# Side-chain swaps in a nanobody against a carboxymuconolactone decarboxylase-like protein

The site on this carboxymuconolactone decarboxylase-like domain-containing protein from Flavobacteriaceae poses a problem of mixed chemistry. Its helices and loops set leucines and tyrosines beside amides and carboxylates, so a binder must cover nonpolar surface without leaving buried polar groups unpaired. All structures and binding changes here come from computation on predicted interfaces, and none is measured.

Target sequence: MKTTTGHVNTSVEIRQLELVRLRIGYINECPFAINLHYNELKSLGETDYKLLLVSVWREAPHFSEKEIALFTLTDYIISYENDMRPENVFALLKPHFNKEQITTLTQVVKQIDLWTRSIKHLKLITTCKNKVTKNVVI

Starting nanobody sequence: QVQLQESGGGLVQAGGSLRLSCAASGSISSGDVMGWYRQAPGKEREFVAAINGVGQTAYADSVKGRFTISRDNAKNTVYLQMNSLKPEDTAVYYCAVRSPSGSGRIYWGQGTQVTVSS

Predicted complex (target, then binder):
């Protein structure tokens, strides 16, 4: 009797979802989303320096090929400074994500994009307590 | 097309303090990461501190607790308060700005000398 162990993994790791959410927080300049997802990633063991560099990931050597694919997809979906053809985007993703995972990531990107834009337009200023905000003079 | 001008360097006794400033010309957003790097004679440039527009910071282990980075978004200026200075902090300190734009350019200042005598 053979057991089937070849489930298609449709789940995306929490850390990957939080990276997408943080990236969109930076793109949409939403302080609430930035603080929320930054702190979640810190609790998962990420360093401050790496998380600061998510806003500028293209120029930072601190990200894996999988993380680069993740940010490429994120920026592509919301058309943020994106000149890439769809086939080139998917070529970066195929070694790291299956079709179902890409669908999940696309849905998450669209959801957080809408949410962060809604918060910003309603001018909801939610202070996520952390030490970082104390160093900015406004 | 960001231009950066550092100031505030100089000669100081060990245990003393200095405050570096870096004014940026041009457009700076909350997604930009502003920071400080340093290069001692004969060594590679190393990270010192960074800050984004919402006040999240990172520090090199060698300066944690002694240096504080801060940012005035209205003035497009980043500051580095350096306390309890040691001779090993002697270096040229460079301001840097990293933009989230697709160009990916790092903009560097010309540097300001910090010398800590024993």
């Amino acid at each position: 009797m053979k057991t089937t162990t070849g489930h298609v993994n449709t789940s995306v790791e929490i850390r990957q979802l939080e990276l997408v959410r943080l990236r969109i927080g930076y793109i949409n300049e939403c302080p609430f989303a930035i603080n929320l997802h930054y702190n979640e990633l810190k609790s998962l063991g990420e360093t401050d320096y790496k998380l600061l560099l998510v806003s500028v990931w293209r120029e930072a050597p601190h990200f894996s090929e999988k993380e680069i694919a993740l940010f490429t997809l994120t920026d592509y979906i919301i058309s943020y400074e994106n000149d890439m053809r769809p086939e080139n985007v998917f070529a970066l993703l195929k070694p790291h994500f299956n079709k179902e995972q890409i669908t999940t990531l696309t849905q998450v990107v669209k959801q957080i994009d809408l949410w962060t834009r809604s918060i910003k337009h309603l001018k909801l200023i939610t202070t996520c307590k952390n030490k970082v905000t104390k160093n900015v003079v406004i | 097309q960001v231009q950066l001008q550092e100031s505030g360097g100089g000669l100081v006794q060990a245990g003393g303090s200095l405050r570096l400033s870096c004014a940026a010309s041009g457009s700076i957003s909350s997604g930009d990461v502003m920071g400080w790097y340093r290069q001692a004679p004969g060594k590679e440039r190393e990270f010192v501190a960074a800050i984004n527009g919402v006040g999240q910071t990172a520090y090199a282990d060698s300066v944690k607790g002694r240096f504080t980075i801060s940012r005035d978004n209205a003035k497009n200026t980043v500051y580095l308060q350096m306390n309890s200075l040691k001779p090993e902090d002697t270096a040229v300190y460079y301001c840097a700005v990293r933009s989230p734009s697709g160009s990916g350019r790092i903009y560097w200042g010309q540097g300001t000398q910090v010398t800590v005598s024993s």

Residues are numbered sequentially along each chain, without an antibody numbering scheme.

## S30->N/Y59->R

Introducing S30->N/Y59->R gives no appreciable shift in predicted binding. In CDR1, N30 grazes target E29, as serine does, and also brushes P31. Binder position 59, in CDR2, makes no lasting contact with either side chain. The backbone hydrogen bond from framework R71 to target V137 is lost, and the starting design is kept.

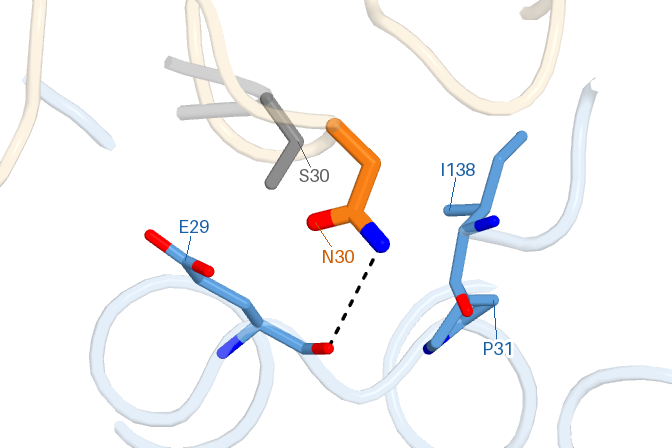
S30->N near target E29, P31 and I138, with the old side chain gray, the new one orange and target residues blue. Only one of the repeated predictions is pictured each time, with dashes for its possible hydrogen bonds; the text counts only contacts that most of the models share.

## S101->N

With S101->N, the binder's modelled hold is neither tighter nor looser. This CDR3 serine only skims target E81, and asparagine skims Y80 as well without finding a hydrogen-bond partner. The swap is not retained.

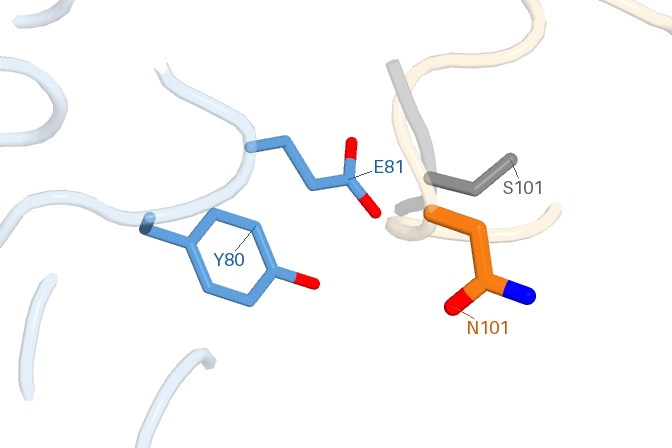
S101->N beside target Y80 and E81.

## T57->R/P100->H

The candidate containing T57->R/P100->H is predicted to bind about as tightly as the start. In CDR3, H100 exchanges proline's packing against target S55 for packing and a hydrogen bond with E29. In CDR2, R57 gives up threonine's contact with target N135 and merely grazes Y38, D48 and L52, while binder R71 loses its bond to target V137. Gains and losses may cancel, and neither swap is kept.

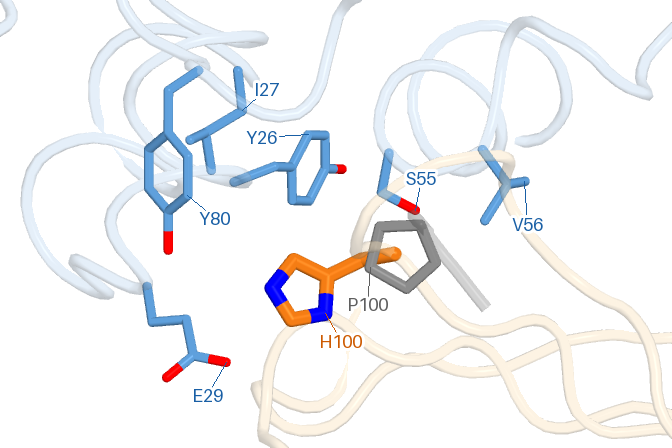
P100->H among target Y26, E29, S55 and Y80.

## I51->Y/R98->K/S99->D

Introducing I51->Y/R98->K/S99->D brings a large decline in predicted binding. In the starting design, I51 of CDR2 rests against target N135, while R98 and, faintly, S99 of CDR3 meet target V56. The candidate cannot be placed reliably on the target, so contacts cannot show which swap is responsible.

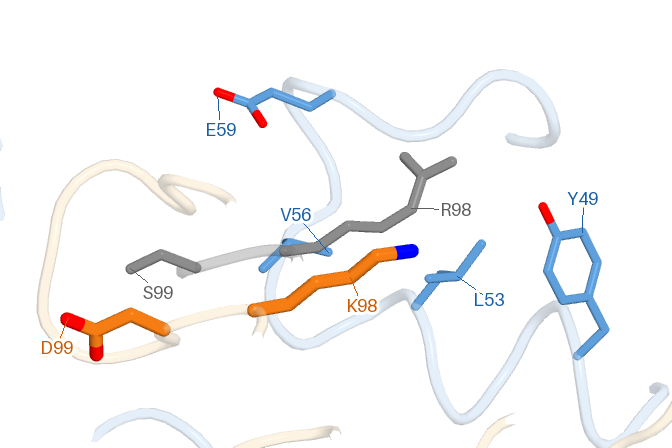
R98->K and S99->D with target Y49, L53, V56 and E59.

## G55->M/A58->E/G102->W

With G55->M/A58->E/G102->W, the modelled hold is far looser. Originally, binder G55 skims the target's C-terminal stretch, A58 lies against target D48 and Y49, and the G102 backbone bonds to target E81. No dependable binding geometry emerges once all three are enlarged. Crowding is plausible, as is repulsion between binder E58 and target D48, but neither is tested alone.

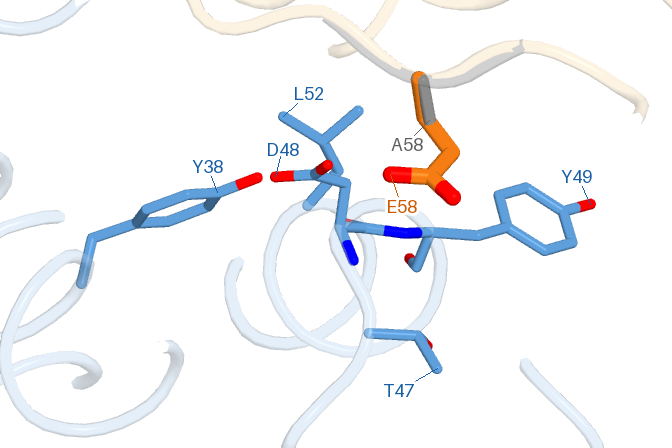
A58->E laid onto the earlier design's pose, near target D48, Y49 and L52.

## G55->I/A58->F/S103->K

The sequence containing G55->I/A58->F/S103->K is expected to bind much more loosely than the start. The same two small CDR2 residues grow, and lysine replaces a CDR3 serine that grazes target E59. The resulting orientation is uncertain. Since this candidate adds no acid, bulk at binder position 55 or 58 is a simpler shared explanation than charge.

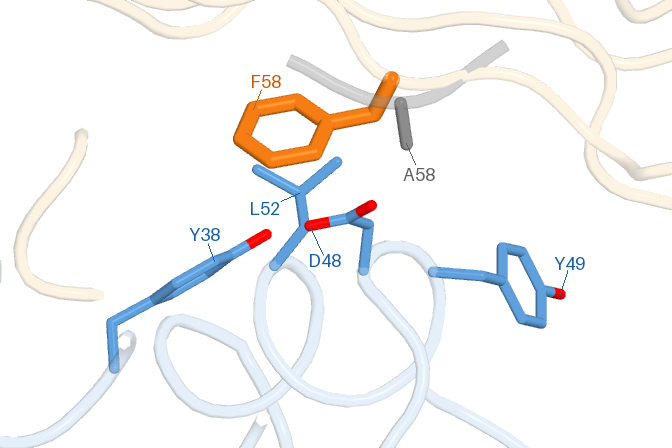
A58->F with target Y38, D48, Y49 and L52.

## V54->G/S99->T/S103->K

Introducing V54->G/S99->T/S103->K leaves predicted binding about level, and the swaps are set aside. G54 loses valine's packing against target P31 but bonds through its backbone to N35. Binder V33 gains packing with target L52, and binder N52 engages target Y26, perhaps compensating. T99 and K103 make only glancing contacts. That K103 is tolerated here further implicates the CDR2 swaps in the preceding candidate.

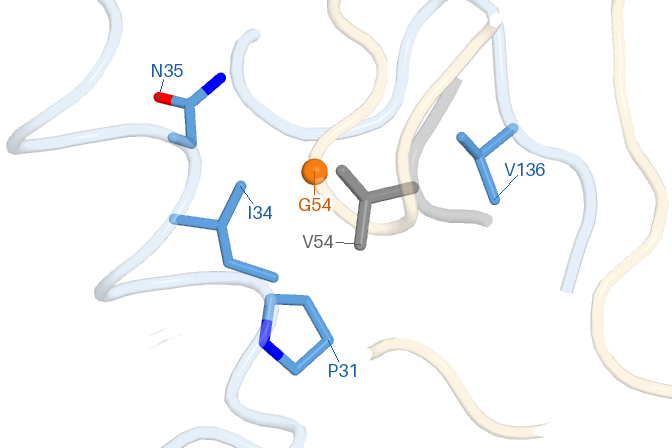
V54->G near target P31, I34, N35 and V136.

## V33->P/I51->P/R105->K

With V33->P/I51->P/R105->K, the computed hold is far looser. Beforehand, binder V33 brushes target L52 and S55, I51 meets target N135, and R105 has no stable partner. The candidate has no trustworthy placement. Proline removes a backbone hydrogen-bond donor and restricts conformation, so two of them may distort the strands supporting CDR1 and CDR2.

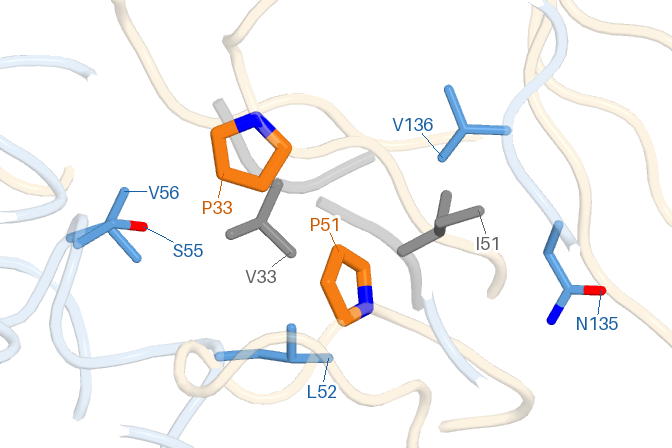
I51->P and V33->P laid onto the earlier design's pose, near target L52, S55 and N135.

## I51->L/G102->A

The candidate carrying I51->L/G102->A binds with essentially unchanged predicted tightness. A102 keeps the backbone bond to target E81 and adds packing there. L51 leaves target N135 for a faint contact with L52, and the bond between binder R71 and target V137 disappears. These modest swaps appear tolerated but are not carried forward.

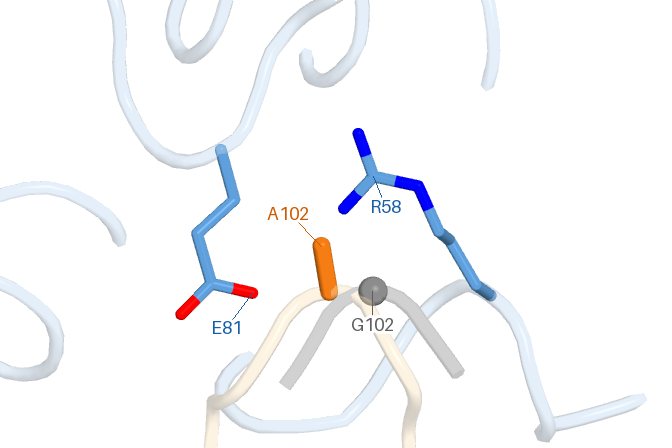
G102->A beside target R58 and E81.

## S101->R

Introducing S101->R produces no clear shift in computed binding. Where serine only grazes target E81, arginine forms a salt bridge with target E29 and a backbone hydrogen bond to Y80. These added contacts do not explain the flat outcome, although the cost of desolvating and ordering a long charged side chain may offset them. The starting sequence remains the best design so far.

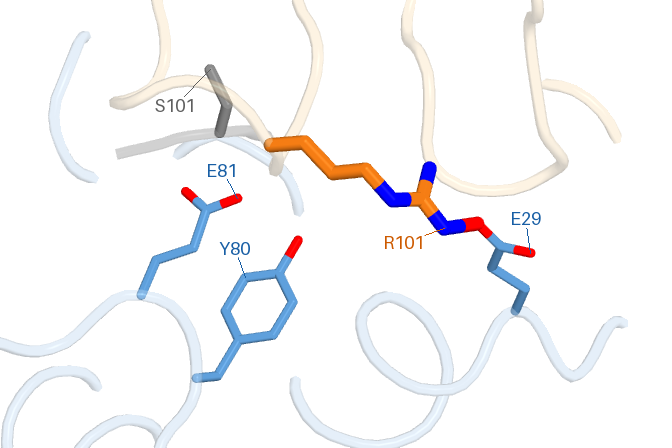
S101->R with target E29, Y80 and E81.

## Q56->L/Y59->V/S101->D

With Q56->L/Y59->V/S101->D, the modelled hold is much looser. In CDR2, L56 keeps contact with target Y38 and adds Y26 and V132, but cannot make glutamine's hydrogen bond to N35. Binder V59 finds no steady partner, and D101 sits near target E59 and E81, where like charges may repel. The nanobody shifts, gaining packing through V33 and A50 while losing that of V54 against target P31 and the R71 bond to target V137. No single swap can be blamed.

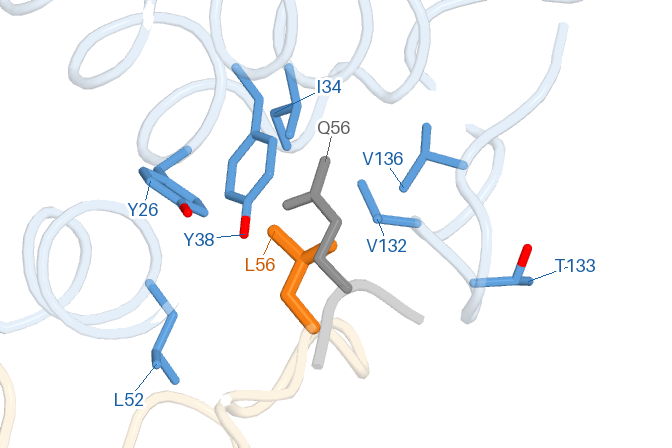
Q56->L among target Y26, I34, Y38 and V132.

## G55->T/S101->V/R105->K

The sequence containing G55->T/S101->V/R105->K is predicted to bind more loosely. V101 gains packing against target I27 and Y80, and K105, like arginine, has no steady contact. T55 loses glycine's light contacts with the target's C-terminal stretch, and binder R71 again loses its bond to target V137. That bond also vanishes in neutral candidates, whereas every replacement of G55 accompanies a decline, which makes that position a suspect.

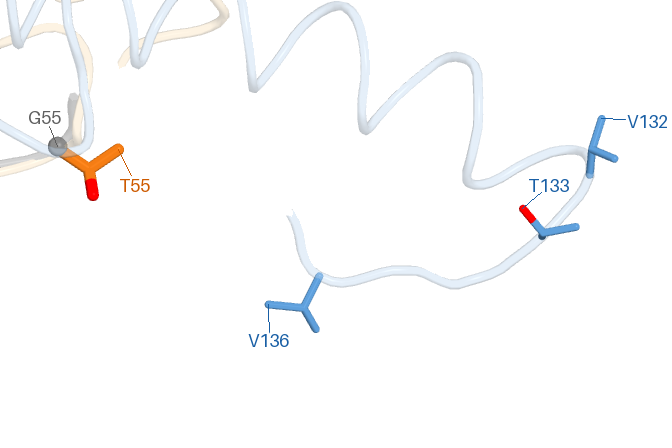
G55->T near target V132, T133 and V136.

## T57->S

Introducing T57->S improves predicted binding, and this candidate becomes the best design so far. Serine gives up threonine's packing against target N135 and lightly touches Y38, D48 and L52, while binder N52 gains a hydrogen bond to target Y26. Arginine at this position makes the same light contacts in a neutral candidate, so they are unlikely to be the cause. Removing a methyl group may instead let CDR2 settle against the target helices.

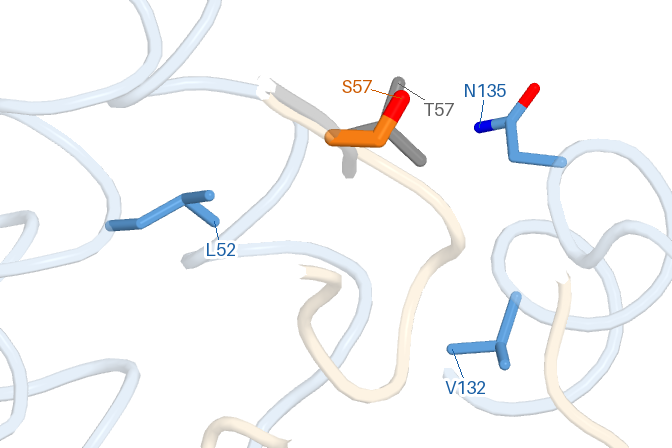
T57->S with target L52, V132 and N135.

## G102->P

With G102->P added to the S57 design, the predicted hold is neither tighter nor looser. Glycine in this background only grazes target E81, whereas the proline ring lies against target R58, Y80 and E81. The extra contact brings no evident benefit by itself, and the best design so far is unchanged.

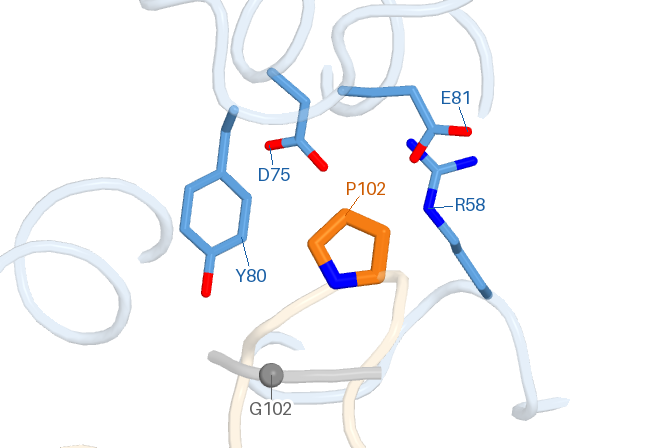
G102->P near target R58, Y80 and E81, with the old binder laid onto the new pose.

## G53->A/G102->P

The candidate containing G53->A/G102->P is predicted to bind more tightly, and both swaps are carried forward. P102 again meets target R58, Y80 and E81. Binder position 53 has no lasting target contact before or after, yet neighbouring V54 gains packing against target N35, and S30 against target E29. Because proline alone is neutral, alanine appears to make the difference, perhaps by restricting the CDR2 backbone. Whether it would help without P102 is untested.

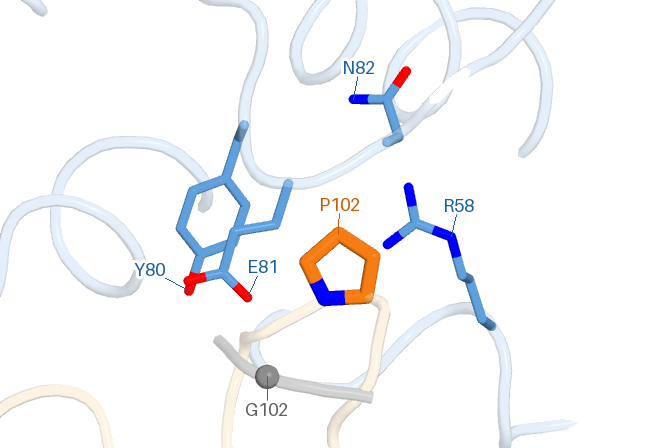
G102->P near target R58, Y80, E81 and N82, with the old binder laid onto the new pose.

## Q56->N/R98->F/P100->V

Introducing Q56->N/R98->F/P100->V improves computed binding, and all three swaps join the best design so far. Where R98 meets only target V56, F98 covers L52, L53 and V56, a nonpolar patch suited to an aromatic ring. V100 keeps proline's contact with target Y26, exchanges S55 for E29, and bonds through its backbone to Y80 instead of R23. The shorter N56 stays against target Y38 but loses hydrogen bonds to N35 and N39.

Elsewhere, binder Y37 gains a hydrogen bond to target Y49, and I106 engages target V56 and E59, while binder S29 and S30 lose packing. A better-seated CDR3 is a reasonable interpretation, but the three contributions are not separated.

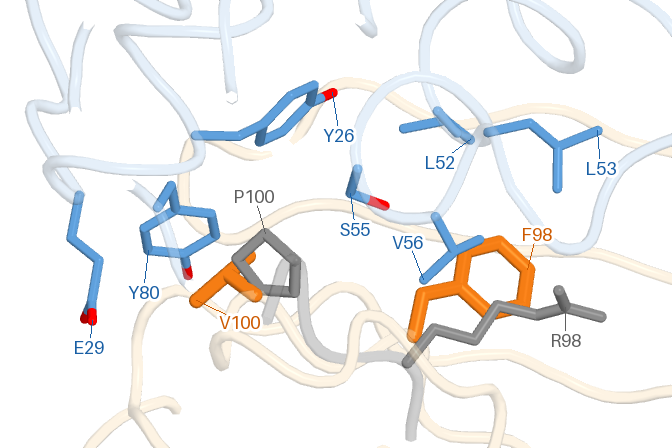
P100->V and R98->F among target Y26, E29, L52, L53, V56 and Y80.

## N56->Q/S101->V/R105->E

With N56->Q/S101->V/R105->E, the modelled hold is looser, and the swaps are dropped. Q56 recovers its bonds to target N35 and N39, while V101 trades serine's backbone bond to target Y80 for packing. E105 only grazes target V56 and E59, whereas arginine rests against E59. Binder V100 and S103 gain contacts, but V100 leaves target E29, and the bonds from N52 to target Y26 and from I106 to target E59 are lost. Repulsion between the two glutamates may contribute, although S101->V also appears in an earlier decline.

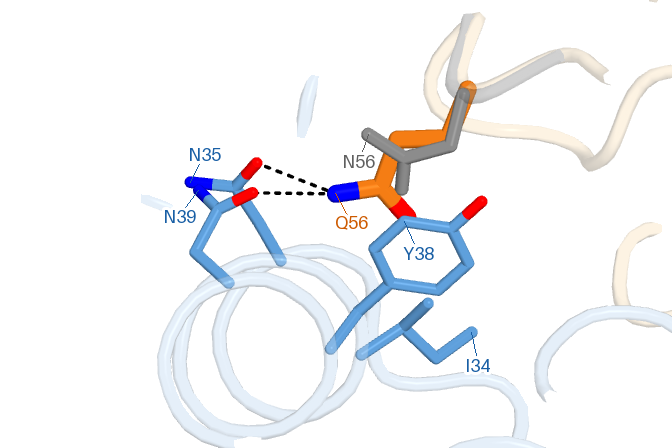
N56->Q beside target I34, N35, Y38 and N39.

## V33->I

The sequence containing V33->I is expected to bind with about the same tightness. Both CDR1 side chains rest against target Y26 and L52, so the extra carbon reaches no new partner. Binder P102 gains a backbone hydrogen bond to target R23 without evident benefit, and valine is kept.

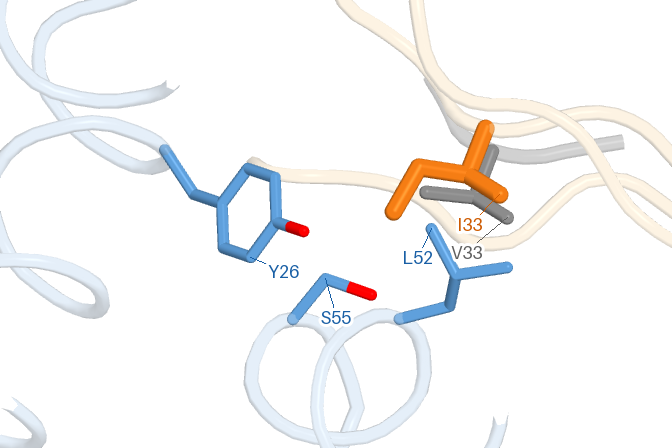
V33->I with target Y26, L52 and S55.

## The design carrying G53->A/Q56->N/T57->S/R98->F/P100->V/G102->P

The best design overall combines these six swaps. It is predicted to bind far better than the start, and its interface is modelled with confidence.

Final sequence: QVQLQESGGGLVQAGGSLRLSCAASGSISSGDVMGWYRQAPGKEREFVAAINAVGNSAYADSVKGRFTISRDNAKNTVYLQMNSLKPEDTAVYYCAVFSVSPSGRIYWGQGTQVTVSS

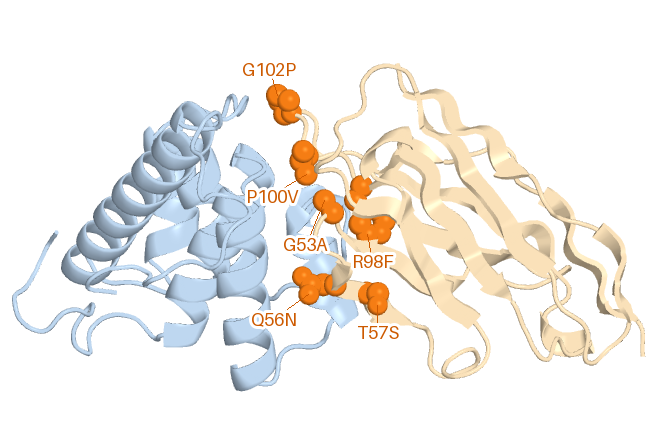
The final complex, with the target pale blue, the binder pale orange and the side chains that differ from the start as orange spheres.

## What the target wants from a binder

The predictions favor nonpolar cover of the target helices, edged with hydrogen bonds. Binder F98 lies over target L52, L53 and V56, while V33 and V100 meet target Y26, which also hydrogen-bonds to binder N52. Framework aromatics Y37 and F47 engage target Y49. In CDR2, V54 covers target P31, I34 and N35, and the N56 amide rests against target Y38. Small residues appear to suit the rest of this loop: A53, G55, S57 and A58.

Along CDR3, the favored arrangement uses backbone hydrogen bonds from V100 and S101 to target Y80 and from I106 to target E59. Binder P102 adds a compact ring against target Y80, and R105 places a positive side chain against target E59.

The predictions disfavor candidates with bulk at binder positions 55 and 58, prolines at 33 and 51, or acids at 99, 101 or 105, near target carboxylates. Each of these warnings rests on combined swaps. Extra contacts alone, even a salt bridge, need not improve predicted binding, whereas small changes that may reshape a loop can.